Designing an antibody Fv against a periplasmic heavy metal sensor

Our target is a periplasmic heavy metal sensor from an Acidobacteriota bacterium: MPAPRKGAPVLRPNRASQPADDFAGLKFTNDQKAEIDQIHQDMKSRMDAVAKDEKLTSEQRDAMLDGYRRMERNQVFKLLTPEQQREVRARIRAQRVAKQEAQKKLSPPR

Here is the Fv we start from: VH: EVQLLESGGDLIQPGGSLRLSCAASGVPLRRHPMSWVRQAPGKGLEWVSIILRARLKFYADSVKGRFTISRDNSKNTLYLQMHSLRAEDTAVYYCARFDYLTGMDVWGKGTTVTVSS VL: DIVMTQSPSFLSASVGDRVTITCRASQGIFSELAWYQQKPGKAPKLLIQAASKLQSGVPSRFSGSGSGTEFTLTISSLQPEDFATYYCQQYFDWPLTFGQGTKVEIK

This is the structural model for those sequences.
Amino acid sequence: MPAPRKGAPVLRPNRASQPADDFAGLKFTNDQKAEIDQIHQDMKSRMDAVAKDEKLTSEQRDAMLDGYRRMERNQVFKLLTPEQQREVRARIRAQRVAKQEAQKKLSPPR
Amino acid sequence: EVQLLESGGDLIQPGGSLRLSCAASGVPLRRHPMSWVRQAPGKGLEWVSIILRARLKFYADSVKGRFTISRDNSKNTLYLQMHSLRAEDTAVYYCARFDYLTGMDVWGKGTTVTVSS
Amino acid sequence: DIVMTQSPSFLSASVGDRVTITCRASQGIFSELAWYQQKPGKAPKLLIQAASKLQSGVPSRFSGSGSGTEFTLTISSLQPEDFATYYCQQYFDWPLTFGQGTKVEIK
Repeated sequence: MPAPRKGAPVLRPNRASQPADDFAGLKFTNDQKAEIDQIHQDMKSRMDAVAKDEKLTSEQRDAMLDGYRRMERNQVFKLLTPEQQREVRARIRAQRVAKQEAQKKLSPPR
Repeated sequence: EVQLLESGGDLIQPGGSLRLSCAASGVPLRRHPMSWVRQAPGKGLEWVSIILRARLKFYADSVKGRFTISRDNSKNTLYLQMHSLRAEDTAVYYCARFDYLTGMDVWGKGTTVTVSS
Repeated sequence: DIVMTQSPSFLSASVGDRVTITCRASQGIFSELAWYQQKPGKAPKLLIQAASKLQSGVPSRFSGSGSGTEFTLTISSLQPEDFATYYCQQYFDWPLTFGQGTKVEIK
């Protein structure tokens, strides 16, 4: 299973993160959920077309899919309230801190 | 062919109210985010508002609380209800179809709002 | 708000010239940028989507490049019908914002 992209914040230019996981546990309004579902449907259709395109190299395909996943995450993020956005950013910071603490445990003693 | 046609622009006094319409043909309006963009005389383009497919709405700060975007799917028509109009609202108002990947790919011809004493 | 700044504001060039217009975003917007052309008395027309993808029906002399904060629209050989004002627009975050425009005059 490929590893998720590390340290990928919602609004920063870097490799794409997994859109649904970043938003897990948030309480969405009915209108938010309906729009999020439409975004996912649209992006799935586009990503399926890329996956089937025999003219693309494996590297081209992966880059396009990563780009679409990043776009999808940004589309969902900007539907969030300021409070929800702060919660997502706090999660990303906590994940980064937890990763840094795990790396410190793997460092050799002095 | 997708076509958008705005109407309802008028000359109105400050403090007045006006409703703009945008009739769409060639596409069900409910399938796309739809936006209003305005252009004051001799000036650039300014985004005003957007309504998403699931009726989420966003507004520029300059119009928030005074303007309401809506649509009537049975008439395939987008609306902009404007209240408390000011001289700085004077502009040509365009409706446009929005897509998250492309921006605004279809534009109407515009309708002119003039707010003057 | 993401401020979009175009340079230059005005441009005068001869038919056949290579024309370059730049657009700078006040923060990273990946490639979520469009270029529009507007002729006097007409509605804007989408030229370039996603920073670099040419819209169907747009002449191949138009091209777009850039990502992040710096973007360029290029007309490789200016034609008389290219007299217009050009706008960049980010659609990365609300509010959606346009550059101030670049008016291109043919001399």

The site is helical, with acidic E35 and D42, basic R46 and K78, and nonpolar I39, M71 and L79. I call binder residues heavy or light; those without a chain name are the target's, and numbering runs sequentially along each chain. At the outset, CDR-H2 sits around E35, CDR-H3 reaches I39, R46 and M71, and the light chain meets R70, N74 and K78.

The structures are computed rather than measured, so take every effect on binding as a prediction. Each step modifies the best design so far, which I call the reference.

1. We begin with light F30T in CDR-L1 and light F92Q in CDR-L3, which together are predicted to stabilize the complex. The old rings lie against R70 and N74, respectively. Both new side chains hydrogen bond to N74, and light Q92 keeps the backbone hydrogen bond to K78. Polar partners plausibly suit the amide of N74, and both replacements enter the reference.

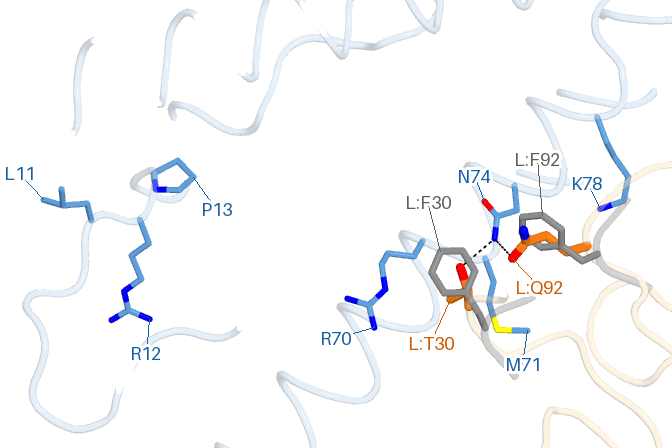
Light F30T and light F92Q near R70, N74 and K78, with old side chains gray, new ones orange and target residues blue. Only one of the repeated predictions is pictured each time, with dashes for its possible hydrogen bonds; a bond that most other predictions lack is treated as absent in the text.

2. With light Q92F and light W94Y, both in CDR-L3, the design ranks worse. Light Y94 still rests on K78 but lacks tryptophan's hydrogen bond to its backbone. Light F92 bonds to N74 only through its backbone, and light T30 loses its own bond there. These polar losses may explain the result.

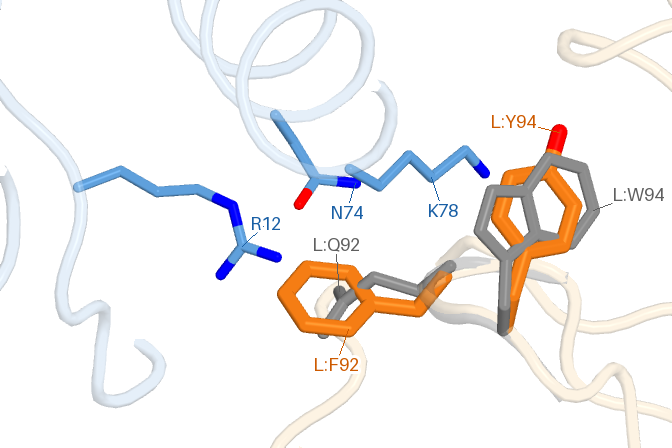
Light Q92F and light W94Y beside N74 and K78, with the old binder overlaid on the new pose.

3. Pair heavy F58L in CDR-H2 with light W94Y, and the modelled interaction gets much weaker. Heavy F58 only grazes K78 and L79, and leucine finds no lasting contact. The bond to the K78 backbone goes again, the binder shifts, and heavy R53 loses its salt bridge to E35. The larger rings may help hold the binder in position.

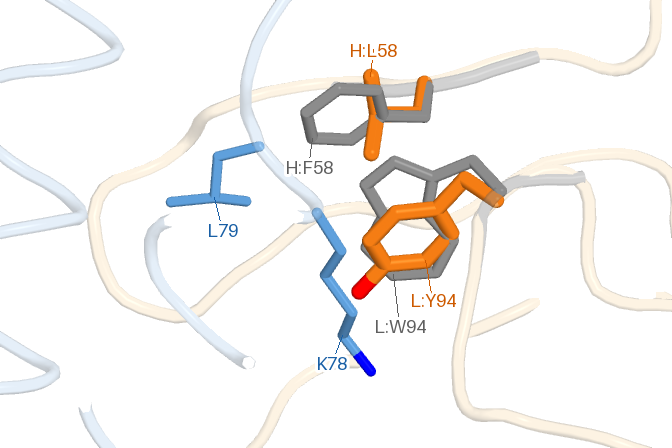
Heavy F58L and light W94Y near K78 and L79, with the old binder overlaid on the new pose.

4. Heavy F98T in CDR-H3, with light Q92F, is predicted to destabilize the complex greatly. Light F92 leaves N74 and K78 for M71, and in the altered pose heavy Y100 trades E35, I39 and Q75 for D42 and R46. Neither residue at heavy 98 steadily touches the target, so any effect there is probably indirect, perhaps through loop shape.

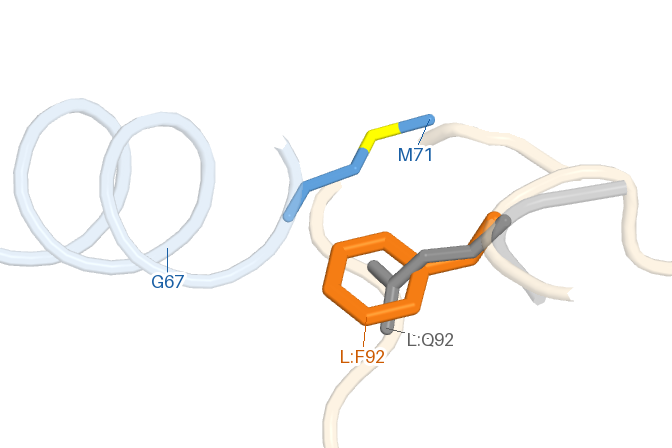
Light Q92F near G67 and M71, with the old binder overlaid on the new pose.

5. Next come heavy R53Y in CDR-H2 and heavy L101M in CDR-H3, and the modelled interaction gets weaker. Tyrosine keeps the backbone hydrogen bond to E35 but, being neutral, cannot reproduce arginine's salt bridges to E35 and D42. Methionine retains R46, Y68 and M71 while losing M43. Removing a positive charge beside the acids is a likely cost.

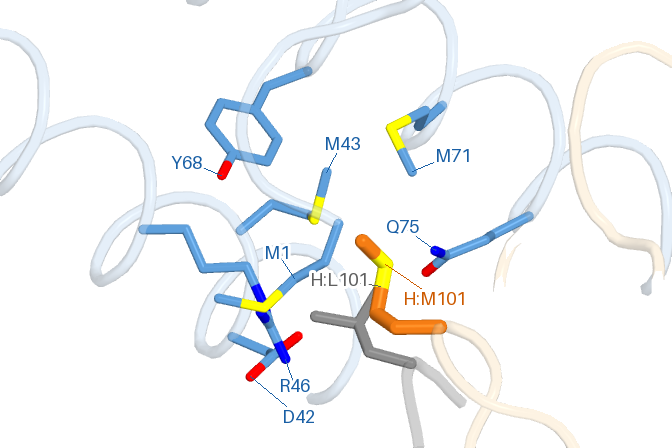
Heavy L101M among M43, R46, Y68 and M71.

6. Heavy R53S with heavy L101M ranks far worse. The variant cannot be placed reliably, so we have no new contacts to read. It differs from the previous variant only at heavy 53, suggesting that tyrosine's bulk against E35 and Q38 preserves something that little serine cannot.

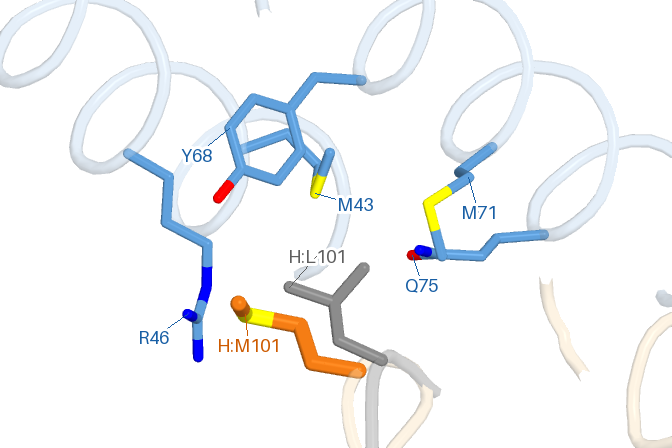
Heavy L101M near M43, R46, Y68 and M71, superimposed on the reference pose.

7. For heavy L56R in CDR-H2 and light W94M, the prediction is a much less stable complex. In the reference, heavy L56 nestles against D31, Q32 and L79, while light W94 bonds to the K78 backbone. The new arrangement is uncertain, but methionine's side chain cannot donate that bond, and arginine may fit poorly in leucine's place despite the nearby acid.

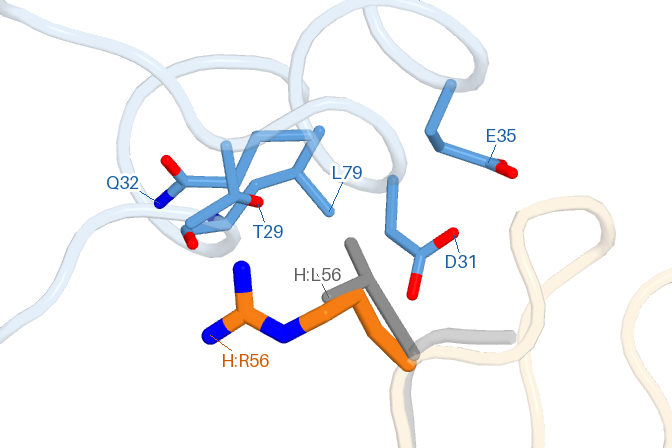
Heavy L56R near D31, Q32 and L79, superimposed on the reference pose.

8. Now take heavy L56F and heavy L101I: the design ranks far worse. Phenylalanine keeps D31 and Q32 but loses L79, while isoleucine touches the same residues as leucine. Side-chain shape may matter, but the contacts do not explain so large a drop.

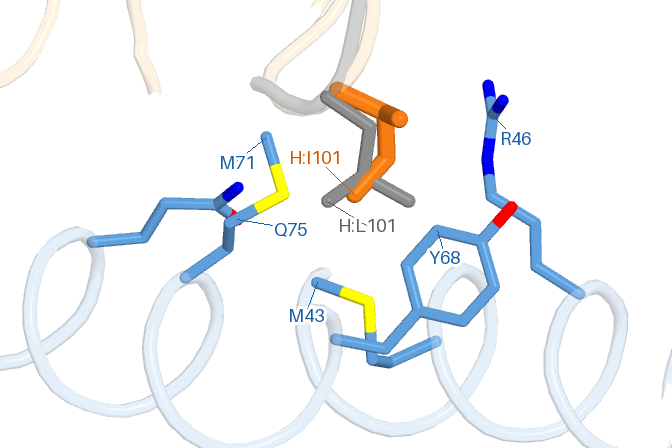
Heavy L101I among M43, R46, Y68 and M71, with the old binder overlaid on the new pose.

9. Heavy R53H and light W94Q make the modelled interaction much weaker. No trustworthy pose emerges. Histidine is short and mostly neutral, so it probably cannot bridge E35 and D42 as arginine does, and glutamine lacks the broad ring that lies against K78.

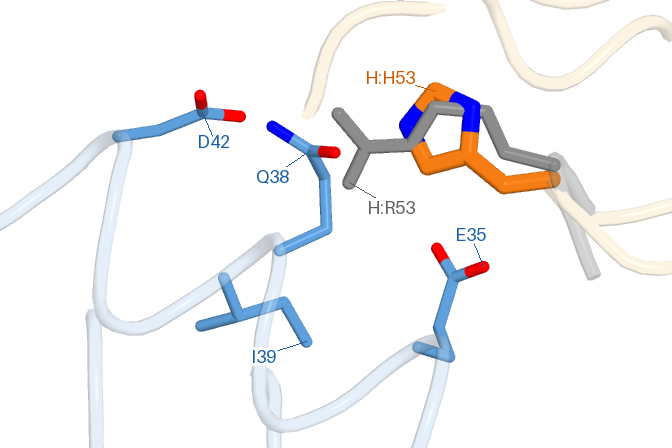
Heavy R53H near E35, Q38 and D42, superimposed on the reference pose.

10. Combining heavy L56I with light E32Q in CDR-L1 is predicted to destabilize the complex sharply. The original leucine touches D31, Q32 and L79; the glutamate touches M71 and hydrogen bonds to N74. One replacement moves a branch and the other removes a charge, but without a dependable pose I cannot say which matters.

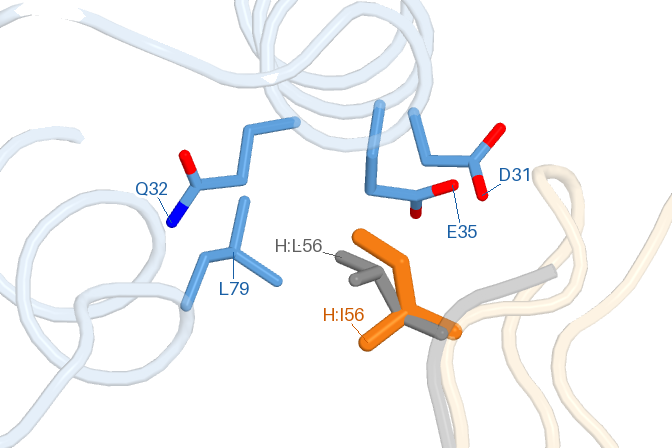
Heavy L56I beside D31, Q32, E35 and L79.

11. Heavy L52E and heavy R53S, neighbors in CDR-H2, rank far worse together. The pose is unresolved, so we reason from the reference. An acid replaces the leucine lying against E35, while the arginine pairing with E35 and D42 disappears. Charge repulsion is a reasonable inference.

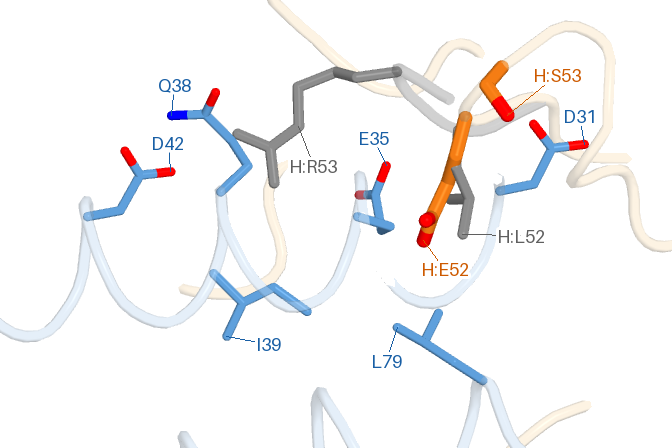
Heavy L52E and heavy R53S near E35, Q38 and D42, superimposed on the reference pose.

12. With heavy R53K and light E32Y, the modelled interaction gets far weaker. Again, the binder's placement is unclear. Lysine keeps the charge but lacks arginine's forked tip for engaging E35 and D42, and tyrosine may crowd M71 and N74. Either replacement could be responsible.

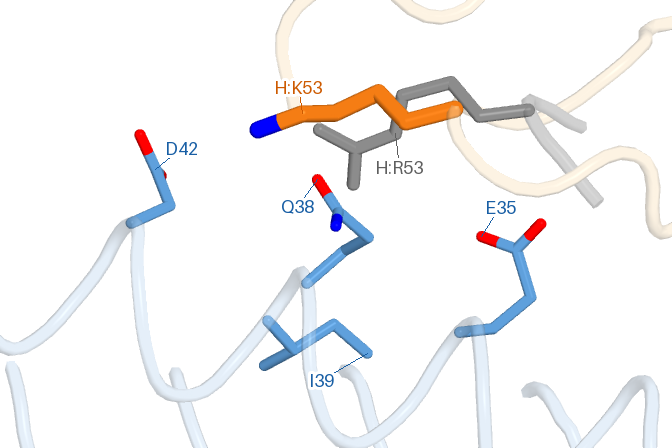
Heavy R53K beside E35, Q38, I39 and D42.

13. Heavy R55G in CDR-H2 and heavy Y100R in CDR-H3 are predicted to stabilize the complex. Heavy Y100 hydrogen bonds to E35 and touches I39, Q75 and K78. Arginine there forms salt bridges with E35 and D42, hydrogen bonds to Q75, and lies along I39, M43 and M71. A charged tip on a long stem seems well matched to acids bordering a nonpolar patch. The binder shifts: heavy R53 gives up those acids for a hydrogen bond to Q38, and heavy F58 settles against K78 and L79. Heavy R55 only brushes D31, and glycine makes no lasting contact, though it might help the loop adjust. We cannot divide the credit, and both replacements join the reference.

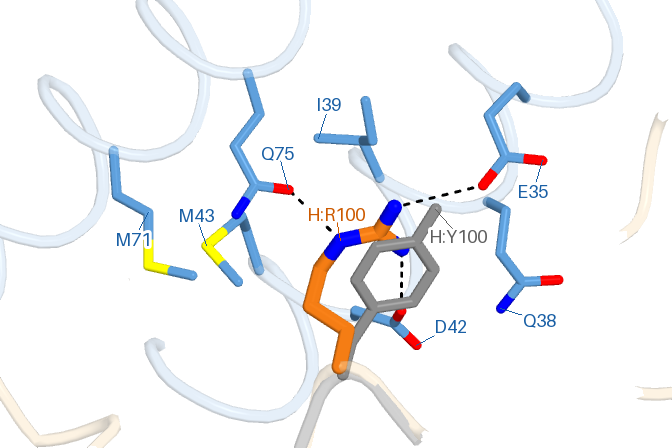
Heavy Y100R among E35, I39, D42, M43, M71 and Q75, with the old binder overlaid on the new pose.

14. Light T30F and light Q92F restore the starting residues, and the design ranks far worse than the new reference. In that reference, light T30 fits against M64, G67 and Y68, while light Q92 touches M71 and bonds through its backbone to Q75. Now light F30 merely skims R70, and light F92 returns to N74 and K78. Heavy R100 loses its packing against D42 and M43, suggesting that the rings disturb the whole pose.

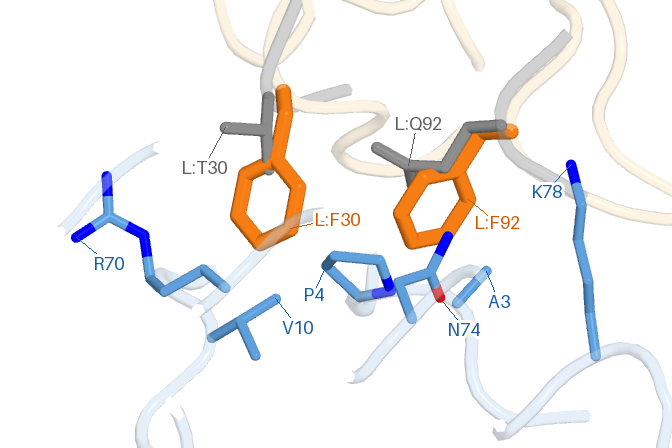
Light T30F and light Q92F near R70, N74 and K78, with the old binder overlaid on the new pose.

15. Within CDR-L1, light T30F and light S31Y weaken the modelled interaction. Light F30 keeps G67 but exchanges M64 and Y68 for R5 and M71, and light Y31 loses serine's hydrogen bond to Y68. The binder moves, gaining CDR-H2 contacts while heavy R100 again loses packing against D42 and M43. Small side chains appear to fit this loop better.

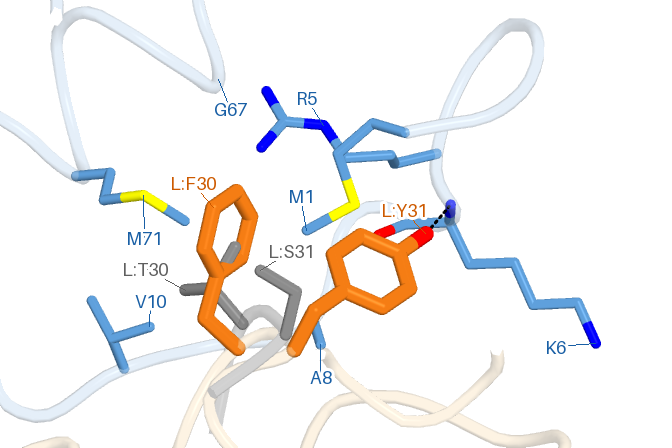
Light T30F and light S31Y near R5, G67 and M71, with the old binder overlaid on the new pose.

16. Heavy P28T in CDR-H1, with light T30F, is predicted to destabilize the complex greatly. Light F30 sits against R70 and M71 instead of M64, G67 and Y68, and the shifted pose costs heavy R100 the same packing. That recurring pattern casts suspicion on the ring, though it is never tested alone. Heavy 28 makes no stable target contact either way, but proline may support its loop.

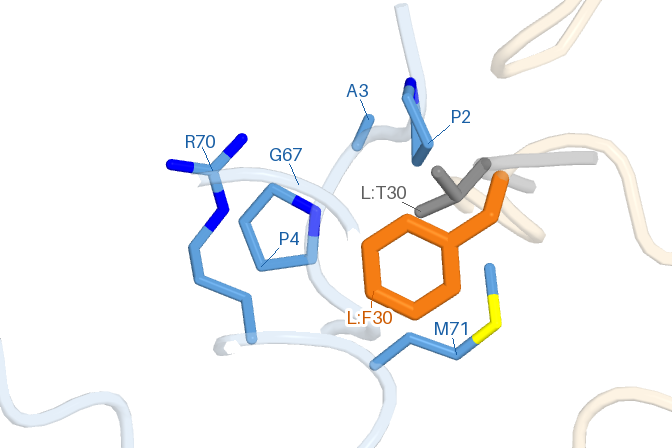
Light T30F near G67, R70 and M71, with the old binder overlaid on the new pose.

The best design overall comes from step 13 and ranks far better than the start, with a confidently predicted interface. It carries light F30T, light F92Q, heavy R55G and heavy Y100R: VH: EVQLLESGGDLIQPGGSLRLSCAASGVPLRRHPMSWVRQAPGKGLEWVSIILRAGLKFYADSVKGRFTISRDNSKNTLYLQMHSLRAEDTAVYYCARFDRLTGMDVWGKGTTVTVSS VL: DIVMTQSPSFLSASVGDRVTITCRASQGITSELAWYQQKPGKAPKLLIQAASKLQSGVPSRFSGSGSGTEFTLTISSLQPEDFATYYCQQYQDWPLTFGQGTKVEIK

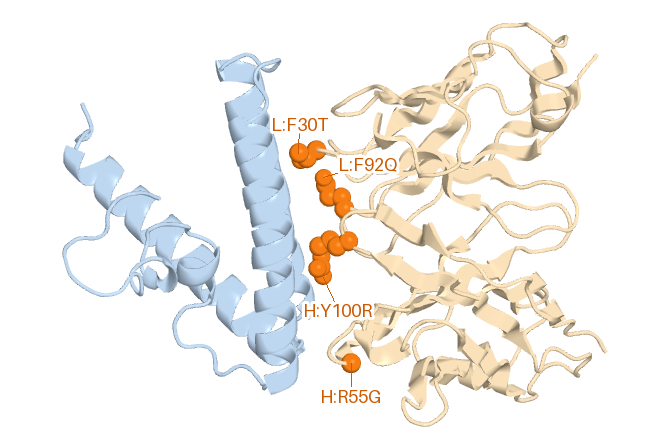
The whole final complex, with the target pale blue, the binder pale orange and side chains that differ from the start as orange spheres.

So what does this target want? The predictions favor arginine at heavy 100, pairing with E35 and D42 while covering I39, M43 and M71, in a design with glycine at heavy 55. Around it, they favor keeping leucine at heavy 52 against E35, at heavy 56 against D31, Q32 and L79, and at heavy 101 against D42 and R46. Heavy R53 supplies a hydrogen bond to Q38, and the aromatic heavy F58 and light W94 rest against K78.

Elsewhere on the light chain, the predictions favor small polar residues at light 30 and 31 near Y68, and glutamine at light 92 against M71. The acids light E32 and light D93 pair with R46 and K78, respectively.

They disfavor bulky rings at light 30, 31 and 92, an acid facing E35, and giving up heavy R53, heavy L56 or light W94, even for similar residues. Because the replacements come in pairs, these preferences are firmer for the combinations than for any single position.